User: My target is a protein, or possibly one domain of a protein, annotated for petrobactin-like siderophore synthesis.

Target sequence: MTEEKAITLLYDILEKHLNLPAIDAFHKEARLNEDLCMDSVMILQLILHLEVDYGIEVPDDELAPNDFYTVSSLAQFISSVTKQSSIGDML

Starting nanobody: QVQLVESGGGVVQPGRSLRLSCAASGFTLRRAIFGWYRQAPGKQRELVASILVIIDMPNYADSVKGRFTISRDNSKNTMYLQMNSLKPEDTAVYYCAKLGPRSVTVEVDYWGQGTQVTVSS

Backbone model:
């Protein structure tokens, strides 16, 4: 999927599934912790929703702290993992 | 199963430091969160600090930011909470916890027994 579609997907997870209180601060340069106030539980829940609800596999060995810095860095990670997989094309 | 044993609590004067340890026995999944919670008398148990193991990412409650540091040793079987610049408001029983996934939710799997921290003159 494209980075723009990944950003839309992230917004939907944070608003609909996590009920993120700071959702109004969402934009592609927003820092997940400092600007969106996401904690460890919310980060793990986001990973779980990607896999369970959207069928996006997130391999443990491909995760890095920098992928979770901003909305843009996480969207780029999602775009990268979905372009490498035929499973990603089924979303 | 996992057992969690806290140590390092005590009575200290305001402005001093303590280091809490949480020894885990058993295995730990990569998608685990280790957390320090505290409960003051008459209050609900609250999360103080946590670390998402798979990406080694710490998070802190606003009330302790800049004063407390969560860390793990290289063996990944012991977690620490370094508590600097302690205040009377930090007085509580401190609990180590292991959290894990339940489909799309994250819940506490195991609690430690707690260690008392008292900050008073």
């Amino acid at each position: 999927m494209t980075e723009e579609k990944a950003i839309t997907l992230l917004y939907d997870i944070l608003e609909k599934h996590l009920n993120l209180p700071a959702i109004d601060a969402f934009h592609k340069e927003a820092r997940l912790n400092e600007d969106l106030c996401m904690d460890s539980v919310m980060i793990l829940q986001l990973i779980l929703h990607l896999e369970v609800d959207y069928g996006i596999e997130v391999p443990d060995d491909e995760l890095a702290p920098n992928d979770f810095y901003t909305v843009s860095s996480l969207a780029q990670f999602i775009s990268s993992v979905t372009k490498q997989s035929s499973i990603g094309d089924m979303l | 199963q996992v057992q969690l044993v806290e140590s390092g609590g005590g009575v200290v004067q305001p402005g001093r430091s303590l280091r809490l340890s949480c020894a885990a026995s058993g295995f730990t999944l990569r998608r685990a969160i280790f957390g320090w919670y505290r409960q003051a008398p008459g209050k609900q148990r609250e999360l103080v600090a946590s670390i998402l193991v798979i990406i080694d990412m710490p998070n802190y409650a606003d009330s302790v930011k800049g004063r407390f540091t969560i860390s793990r040793d290289n063996s990944k079987n012991t977690m620490y909470l370094q508590m600097n610049s302690l205040k009377p408001e930090d007085t509580a029983v401190y609990y180590c916890a292991k959290l894990g996934p339940r489909s799309v939710t994250v819940e506490v799997d195991y609690w430690g027994q707690g260690t008392q921290v008292t900050v008073s003159s």

How does the nanobody sit?

Expert: It covers a mostly helical surface. Numbering each chain sequentially, without an antibody scheme, binder Ile33, Leu52, Pro101, Val104 and Val106 line the target helix from Ser40 to Val52. Binder Arg31 pairs with target Glu51 and Asp60, while the CDR2 loop reaches from target Asp39 and Ser40 to a nonpolar patch around Leu63 and Phe68. All structures and binding effects here are computed, and would need confirming by experiment.

User: Take this as the current lead. What about p.Arg30Leu + p.Val104Ser? Binder Arg30 rests against target Asp60, and Val104 against target His49 and Val52.

Expert: The pair is predicted to be very harmful, leaving no reliable binding pose. Removing a positive charge beside an acid and making a nonpolar contact polar could both contribute.

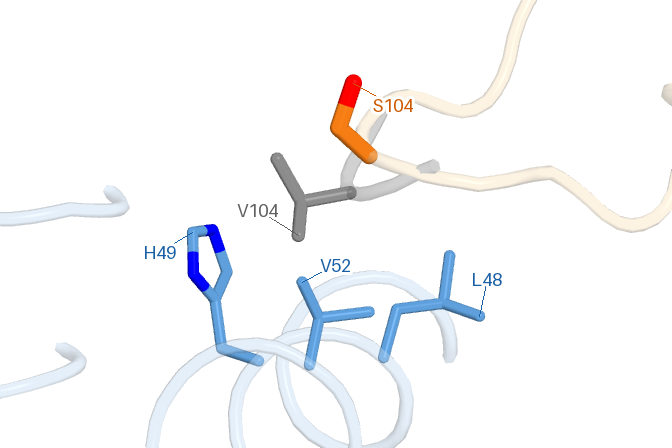
Mutation p.Val104Ser overlaid on the earlier pose, with the old side chain gray, the new one orange, and target Leu48, His49 and Val52 blue. Dashes in these pictures mark polar contacts in a single prediction; some don't hold up in repeat predictions, and the text doesn't count them.

User: And p.Ile55Phe + p.Val104Gly? Ile55 touches target Leu63, Ala64, Pro65 and Phe68, while Val104 meets target His49 and Val52.

Expert: This is predicted to be severely harmful, and the mutant cannot be placed with confidence. Phenylalanine may crowd its patch, while glycine removes a side chain and may loosen CDR3.

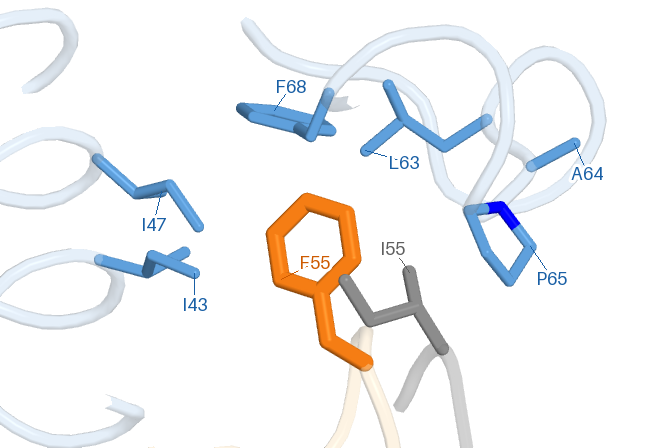
Mutation p.Ile55Phe beside target Leu63, Ala64, Pro65 and Phe68.

User: What of p.Arg30Asn + p.Arg31Pro + p.Ile51Leu? Arg30 touches target Asp60, and Ile51 grazes target Ser40. Arg31 salt-bridges target Glu51 and Asp60, lies against Leu44 and hydrogen-bonds to the Val58 backbone.

Expert: Together they are predicted to be very harmful. No dependable pose emerges. Proline cannot replace arginine's charged network and may distort CDR1, though the other mutations could share the blame.

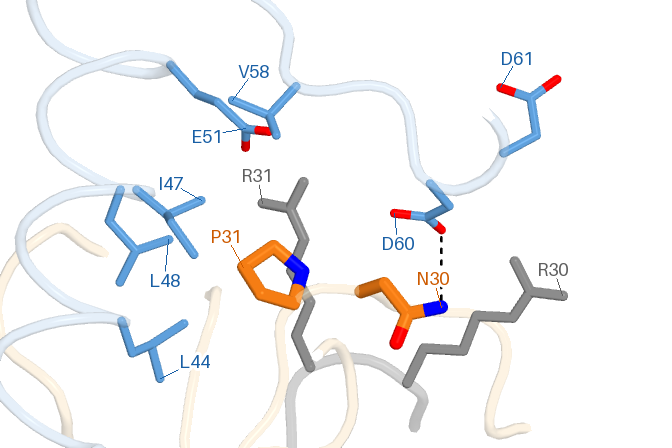
Mutations p.Arg31Pro + p.Arg30Asn near target Leu44, Glu51, Val58 and Asp60.

User: How about p.Asn59Asp + p.Leu99Ile + p.Val104Glu? Asn59 touches target Asp39 and hydrogen-bonds to Ser40, Leu99 skims target Val41, and Val104 meets target His49 and Val52.

Expert: A strongly harmful effect is predicted, with the binding arrangement unresolved. The added negative charges plausibly suit this acidic target poorly, especially beside its Asp39.

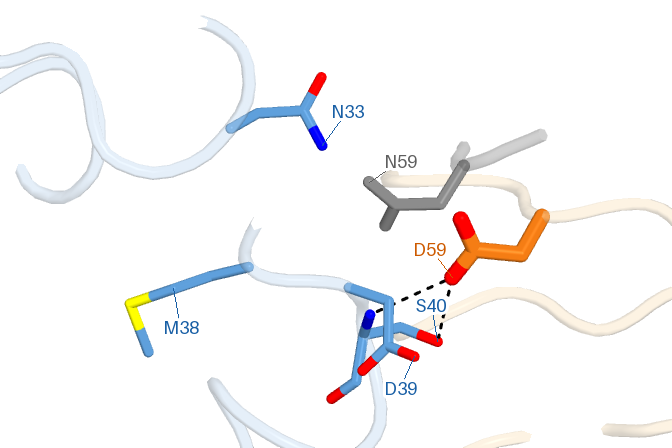
Mutation p.Asn59Asp near target Asn33, Met38, Asp39 and Ser40.

User: What about p.Ile55Leu + p.Asn59His? Ile55 covers the target's Leu63 to Phe68 patch, and Asn59 engages target Asp39 and Ser40.

Expert: This mutant is predicted to be helpful and becomes the current lead. His59 keeps the hydrogen bonds to target Ser40, adds one to the Met38 backbone and reaches Asn33. Leu55 stays on the patch but loses target Pro65, and binder Met57 loses target Ile43. Histidine's wider reach may explain the gain, but neither mutation appears alone.

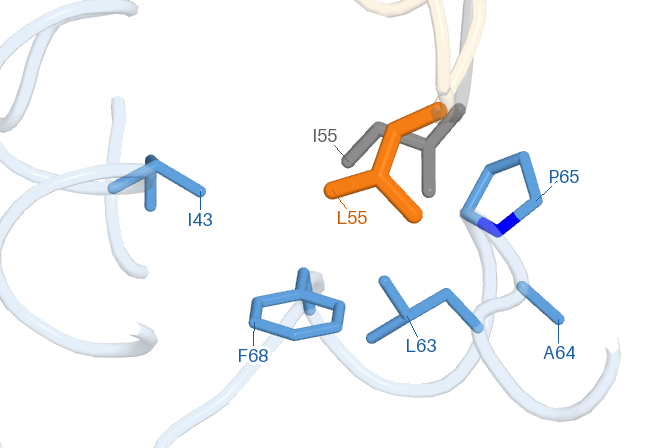
Mutation p.Ile55Leu beside target Leu63, Ala64, Pro65 and Phe68.

User: From that lead, what does p.Leu52Met + p.Val106Leu do? Leu52 sits on target Ile43 and Leu44, and Val106 on target Val41, Leu44 and Gln45.

Expert: It is predicted to be very harmful, yielding no trustworthy pose. Both replacements remain hydrophobic, which suggests that shape matters against this helix.

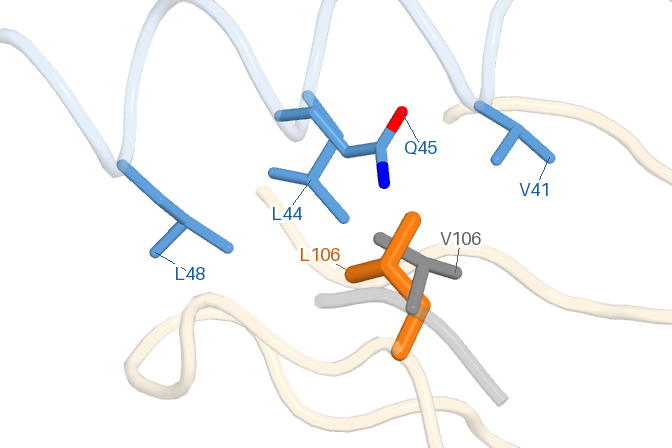
Mutation p.Val106Leu beside target Val41, Leu44, Gln45 and Leu48.

User: And p.Leu52His + p.Pro101Tyr? Leu52 contacts target Ile43 and Leu44, and Pro101 contacts target Leu48.

Expert: The prediction is again very harmful, with placement uncertain. Histidine may bury polar atoms against a greasy surface, while tyrosine adds bulk and removes proline's restraint on the loop.

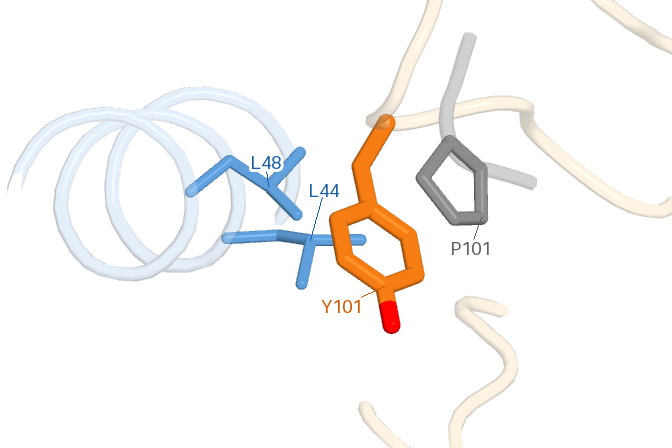
Mutation p.Pro101Tyr overlaid on the earlier pose, near target Leu44 and Leu48.

User: Consider p.Leu52Ile + p.Ser103Asp + p.Val106Leu. Leu52 and Val106 flank target Leu44, and Ser103 just brushes target Leu48.

Expert: These are predicted to be highly harmful, and no convincing complex results. Altered branching may spoil the fit around target Leu44. Every Leu52 replacement so far fares badly, but always alongside other mutations.

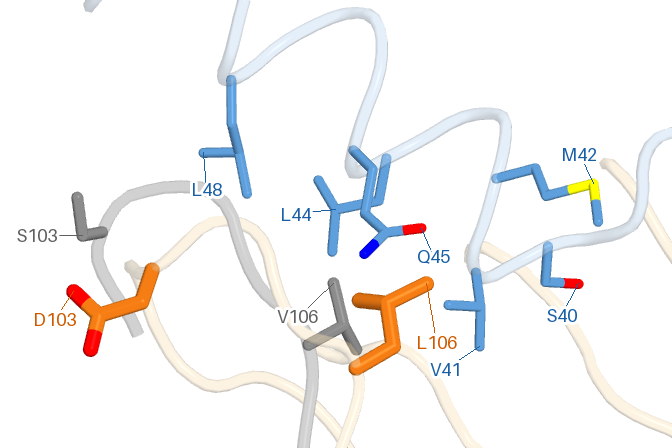
Mutations p.Val106Leu + p.Ser103Asp overlaid on the earlier pose, near target Val41, Leu44, Gln45 and Leu48.

User: What about p.Arg31Tyr + p.His59Tyr? Arg31 bridges target Glu51 and Asp60, and His59 hydrogen-bonds to target Met38 and Ser40.

Expert: The two tyrosines are predicted to be very harmful. Tyr31 lies against target Leu44, Ile47 and Leu48 and hydrogen-bonds to Glu51, but the salt bridges and Val58 backbone bond disappear. Tyr59 retains only target Asp39. Extra packing apparently cannot repay the lost polar interactions.

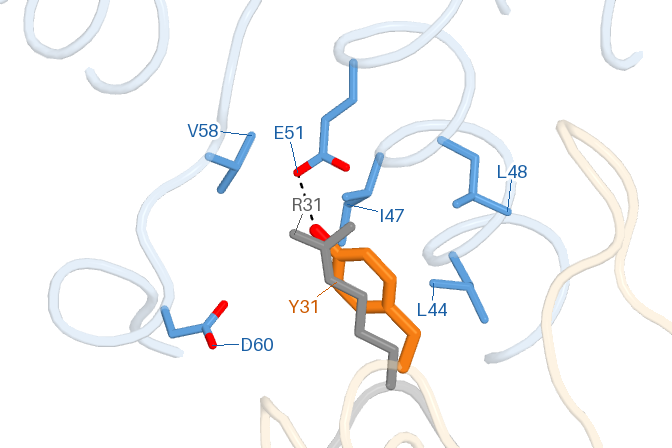
Mutation p.Arg31Tyr among target Leu44, Ile47, Leu48, Glu51 and Asp60.

User: And p.Arg30His + p.Met57Ile? In the current lead, Arg30 salt-bridges target Asp60 and Met57 touches target Phe68.

Expert: That combination is predicted to be strongly harmful. His30 trades the salt bridge for a hydrogen bond. Ile57 leaves target Phe68, though its backbone bonds to target Ser40. Weaker charge pairing and shorter hydrophobic reach are both plausible causes.

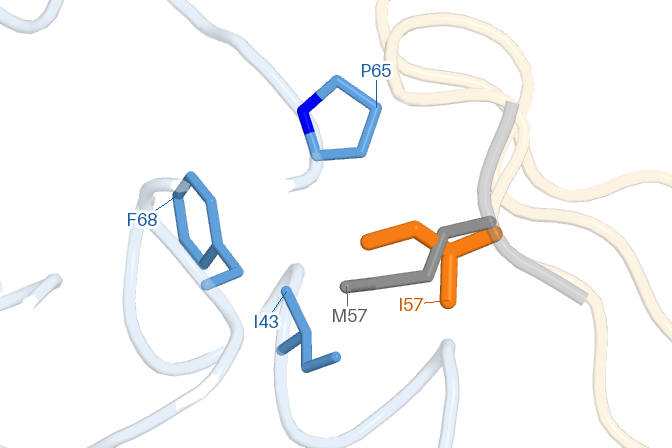
Mutation p.Met57Ile near target Ile43, Pro65 and Phe68.

User: How does p.Arg31Phe + p.Ile33Leu fare? Arg31 holds target Glu51 and Asp60, while Ile33 rests on target Ser40, Val41 and Leu44.

Expert: It is predicted to be very harmful, without a credible pose. Losing the salt bridges would fit the other Arg31 mutants, although reshaping position 33 may also matter.

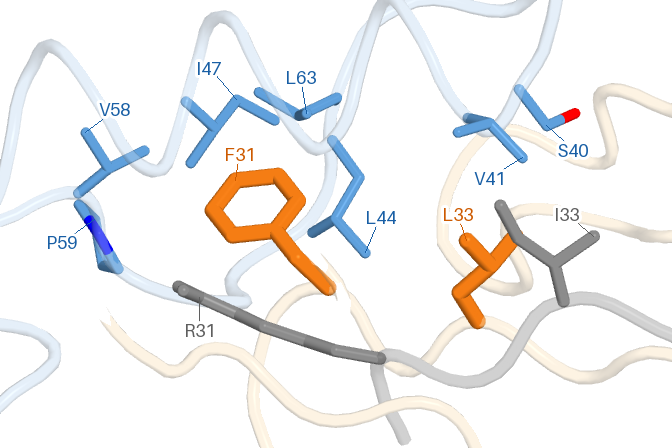
Mutations p.Arg31Phe + p.Ile33Leu near target Ser40, Val41, Leu44 and Val58.

User: What of p.His59Asn + p.Val104Pro? His59 bonds to target Met38 and Ser40, and Val104 touches target His49 and Val52.

Expert: A severely harmful result is predicted, and the pose is uncertain. Asparagine is compatible with the starting interface, so suspicion falls more on proline, which may bend CDR3 unfavorably.

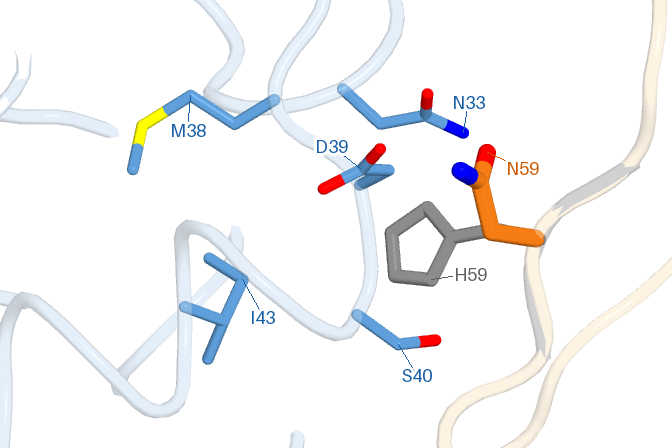
Mutation p.His59Asn overlaid on the earlier pose, near target Asn33, Met38, Asp39 and Ser40.

User: And p.Met57Trp + p.His59Asn + p.Ser103Gly? Met57 touches target Phe68, His59 bonds to target Met38 and Ser40, and Ser103 grazes target Leu48.

Expert: This set is predicted to be helpful, and all three mutations join Leu55 in the current lead. Trp57 spans target Leu32, Asn33, Ser40, Ile43 and Phe68, hydrogen-bonds to the Met38 backbone, and uses its own backbone to bond to Ser40. Asn59 resumes its starting contacts, Gly103 stays peripheral, and binder Leu52 gains target Ser40. Tryptophan's broad ring plausibly fills this hollow while taking over histidine's bond to target Met38, though its contribution is not isolated.

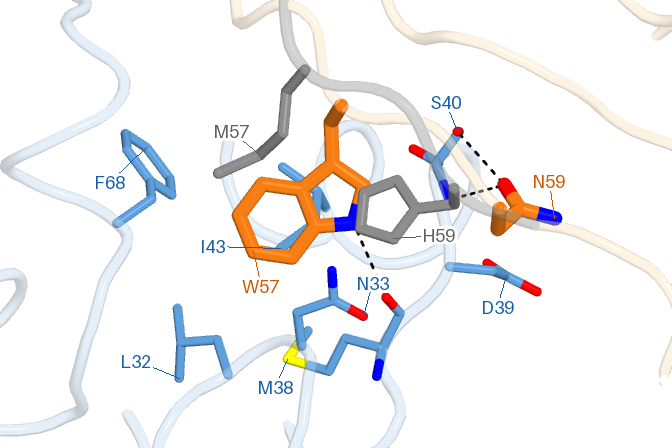
Mutations p.Met57Trp + p.His59Asn among target Leu32, Asn33, Met38, Ser40, Ile43 and Phe68.

User: On that background, what about p.Leu55Ile + p.Leu99Trp + p.Val104Thr? Leu55 now touches target Leu63, Ala64, Pro65 and Phe68, Leu99 skims target Val41, and Val104 meets target Leu48, His49 and Val52.

Expert: The mutant is predicted to be very harmful. Ile55 loses target Pro65, Thr104 loses target Leu48, and Trp99 hardly engages. A hydroxyl at position 104 may suit its largely nonpolar surroundings poorly, but these modest contact changes do not fully explain so large a drop.

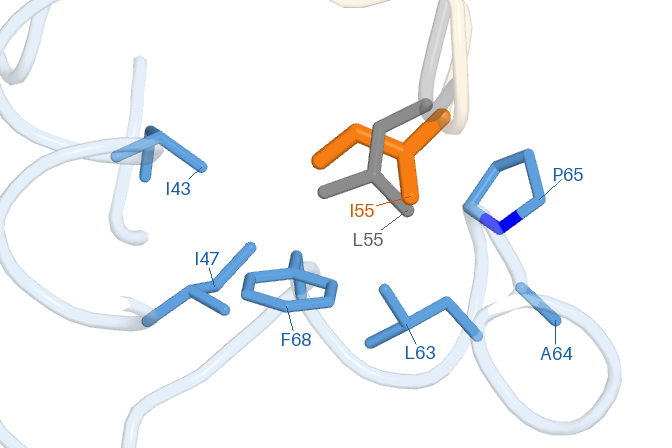
Mutation p.Leu55Ile beside target Leu63, Ala64, Pro65 and Phe68.

User: How about p.Ile33Val + p.Pro58Thr? Ile33 contacts target Ser40, Val41 and Leu44, while Pro58 only brushes target Asn33 and Ser40.

Expert: This is predicted to be harmless but no real gain, so the current lead stays. Val33 keeps only target Ser40, and Thr58 remains marginal. Some trimming at position 33 seems tolerable, at least in this pairing.

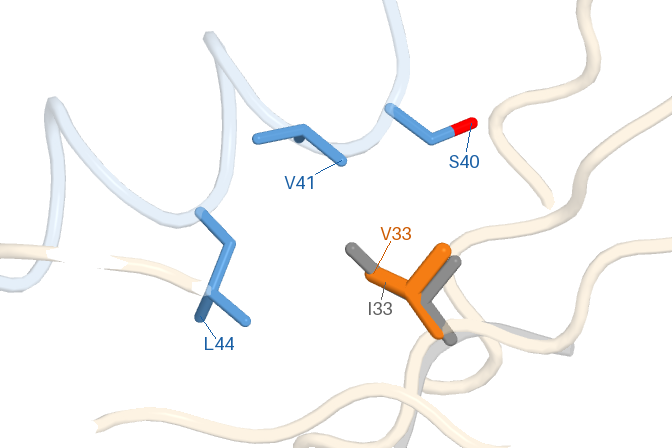
Mutation p.Ile33Val beside target Ser40, Val41 and Leu44.

User: And p.Ile33Val + p.Leu55Ile + p.Trp57Phe? Ile33 meets target Ser40, Val41 and Leu44, Leu55 covers the target's Leu63 patch, and Trp57 stretches from target Leu32 to Phe68.

Expert: These are predicted to be harmful. Val33 again keeps only target Ser40, and Ile55 loses target Pro65. Phe57 retains target Asn33, Ile43 and Phe68 and gains Asp39, but loses Leu32 and the Met38 bond. Its smaller ring lacks a hydrogen-bond donor, which may contribute. Gains elsewhere, including binder Val106 touching target Gln45, apparently do not compensate.

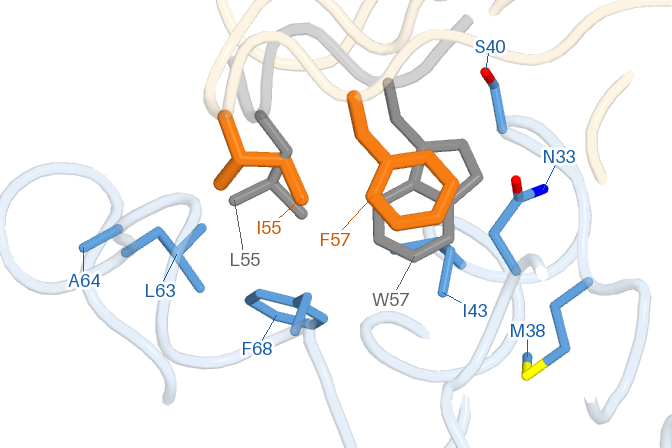
Mutations p.Trp57Phe + p.Leu55Ile near target Asn33, Met38, Ile43, Leu63 and Phe68.

User: What does p.Trp57Asp + p.Leu99Asn do? Trp57 lies among target Leu32, Ile43 and Phe68, and Leu99 scarcely reaches target Val41.

Expert: It is predicted to be severely harmful, with no reliable pose. A short, charged aspartate probably suits those hydrophobic neighbors poorly and may repel target Asp39. Asn99 could add to the cost.

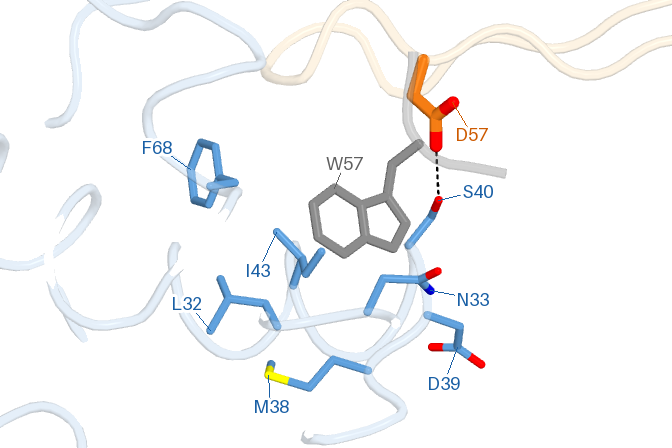
Mutation p.Trp57Asp among target Leu32, Met38, Asp39, Ile43 and Phe68.

User: And p.Ile33Val + p.Leu99Trp? Ile33 touches target Ser40, Val41 and Leu44, and Leu99 grazes that same Val41.

Expert: The pair is predicted to be harmful. Val33 keeps its partners this time, Trp99 settles against target Val41, and binder Val106 gains target Gln45, so the contacts do not explain the decline. Since Val33 is tolerated in another pairing, strain from the bulky Trp99 is one possibility.

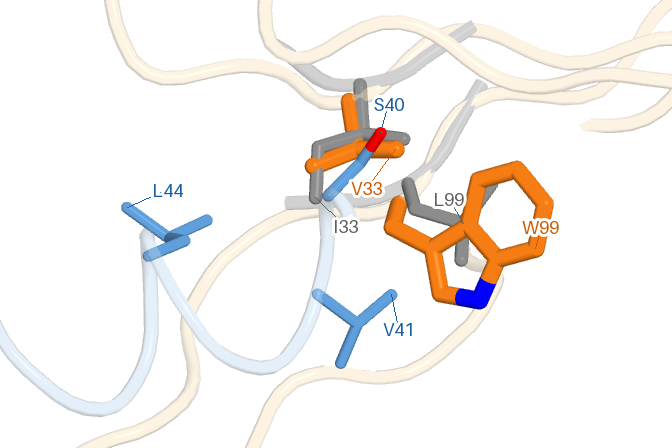
Mutations p.Ile33Val + p.Leu99Trp beside target Ser40, Val41 and Leu44.

User: Which design comes out best overall?

Expert: The current lead, carrying p.Ile55Leu + p.Met57Trp + p.Ser103Gly, with position 59 back to asparagine. It is predicted to be far better than the start, with a confidently modelled interface.

Its sequence: QVQLVESGGGVVQPGRSLRLSCAASGFTLRRAIFGWYRQAPGKQRELVASILVILDWPNYADSVKGRFTISRDNSKNTMYLQMNSLKPEDTAVYYCAKLGPRGVTVEVDYWGQGTQVTVSS

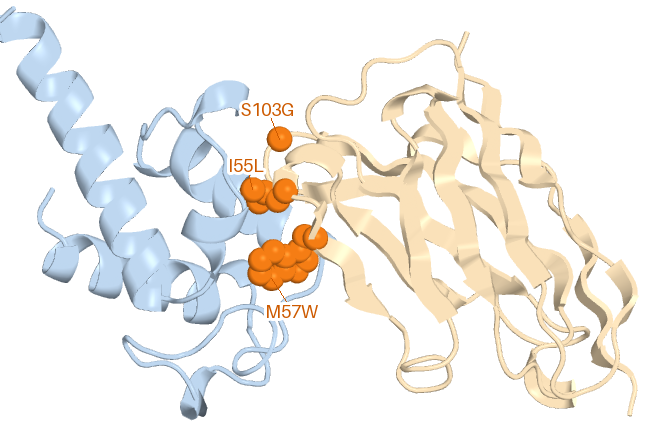
The whole final complex, with the target pale blue, the binder pale orange, and side chains that differ from the start as orange spheres.

User: What does this target want from a binder?

Expert: The predictions favor a closely fitted hydrophobic center with polar anchors on either side. On one side, binder Arg31 supplies positive charge to target Glu51 and Asp60, supported by binder Arg30. On the other, binder Ser50 and Asn59 hydrogen-bond to target Ser40, and position 57 favors a large ring with a hydrogen-bond donor, as tryptophan offers.

The favored nonpolar contacts are binder Ile33, Leu52, Pro101, Val104 and Val106 along the target helix, with binder Ile54 and Leu55 by target Leu63. Valine can be tolerated at position 33.

The predictions disfavor losing those arginines, placing acids near target Asp39, reshaping positions 52 and 106, adding bulk at 99, and putting polar residues, glycine or proline at 104. Because every mutant combines mutations, each of these single-position preferences remains an inference.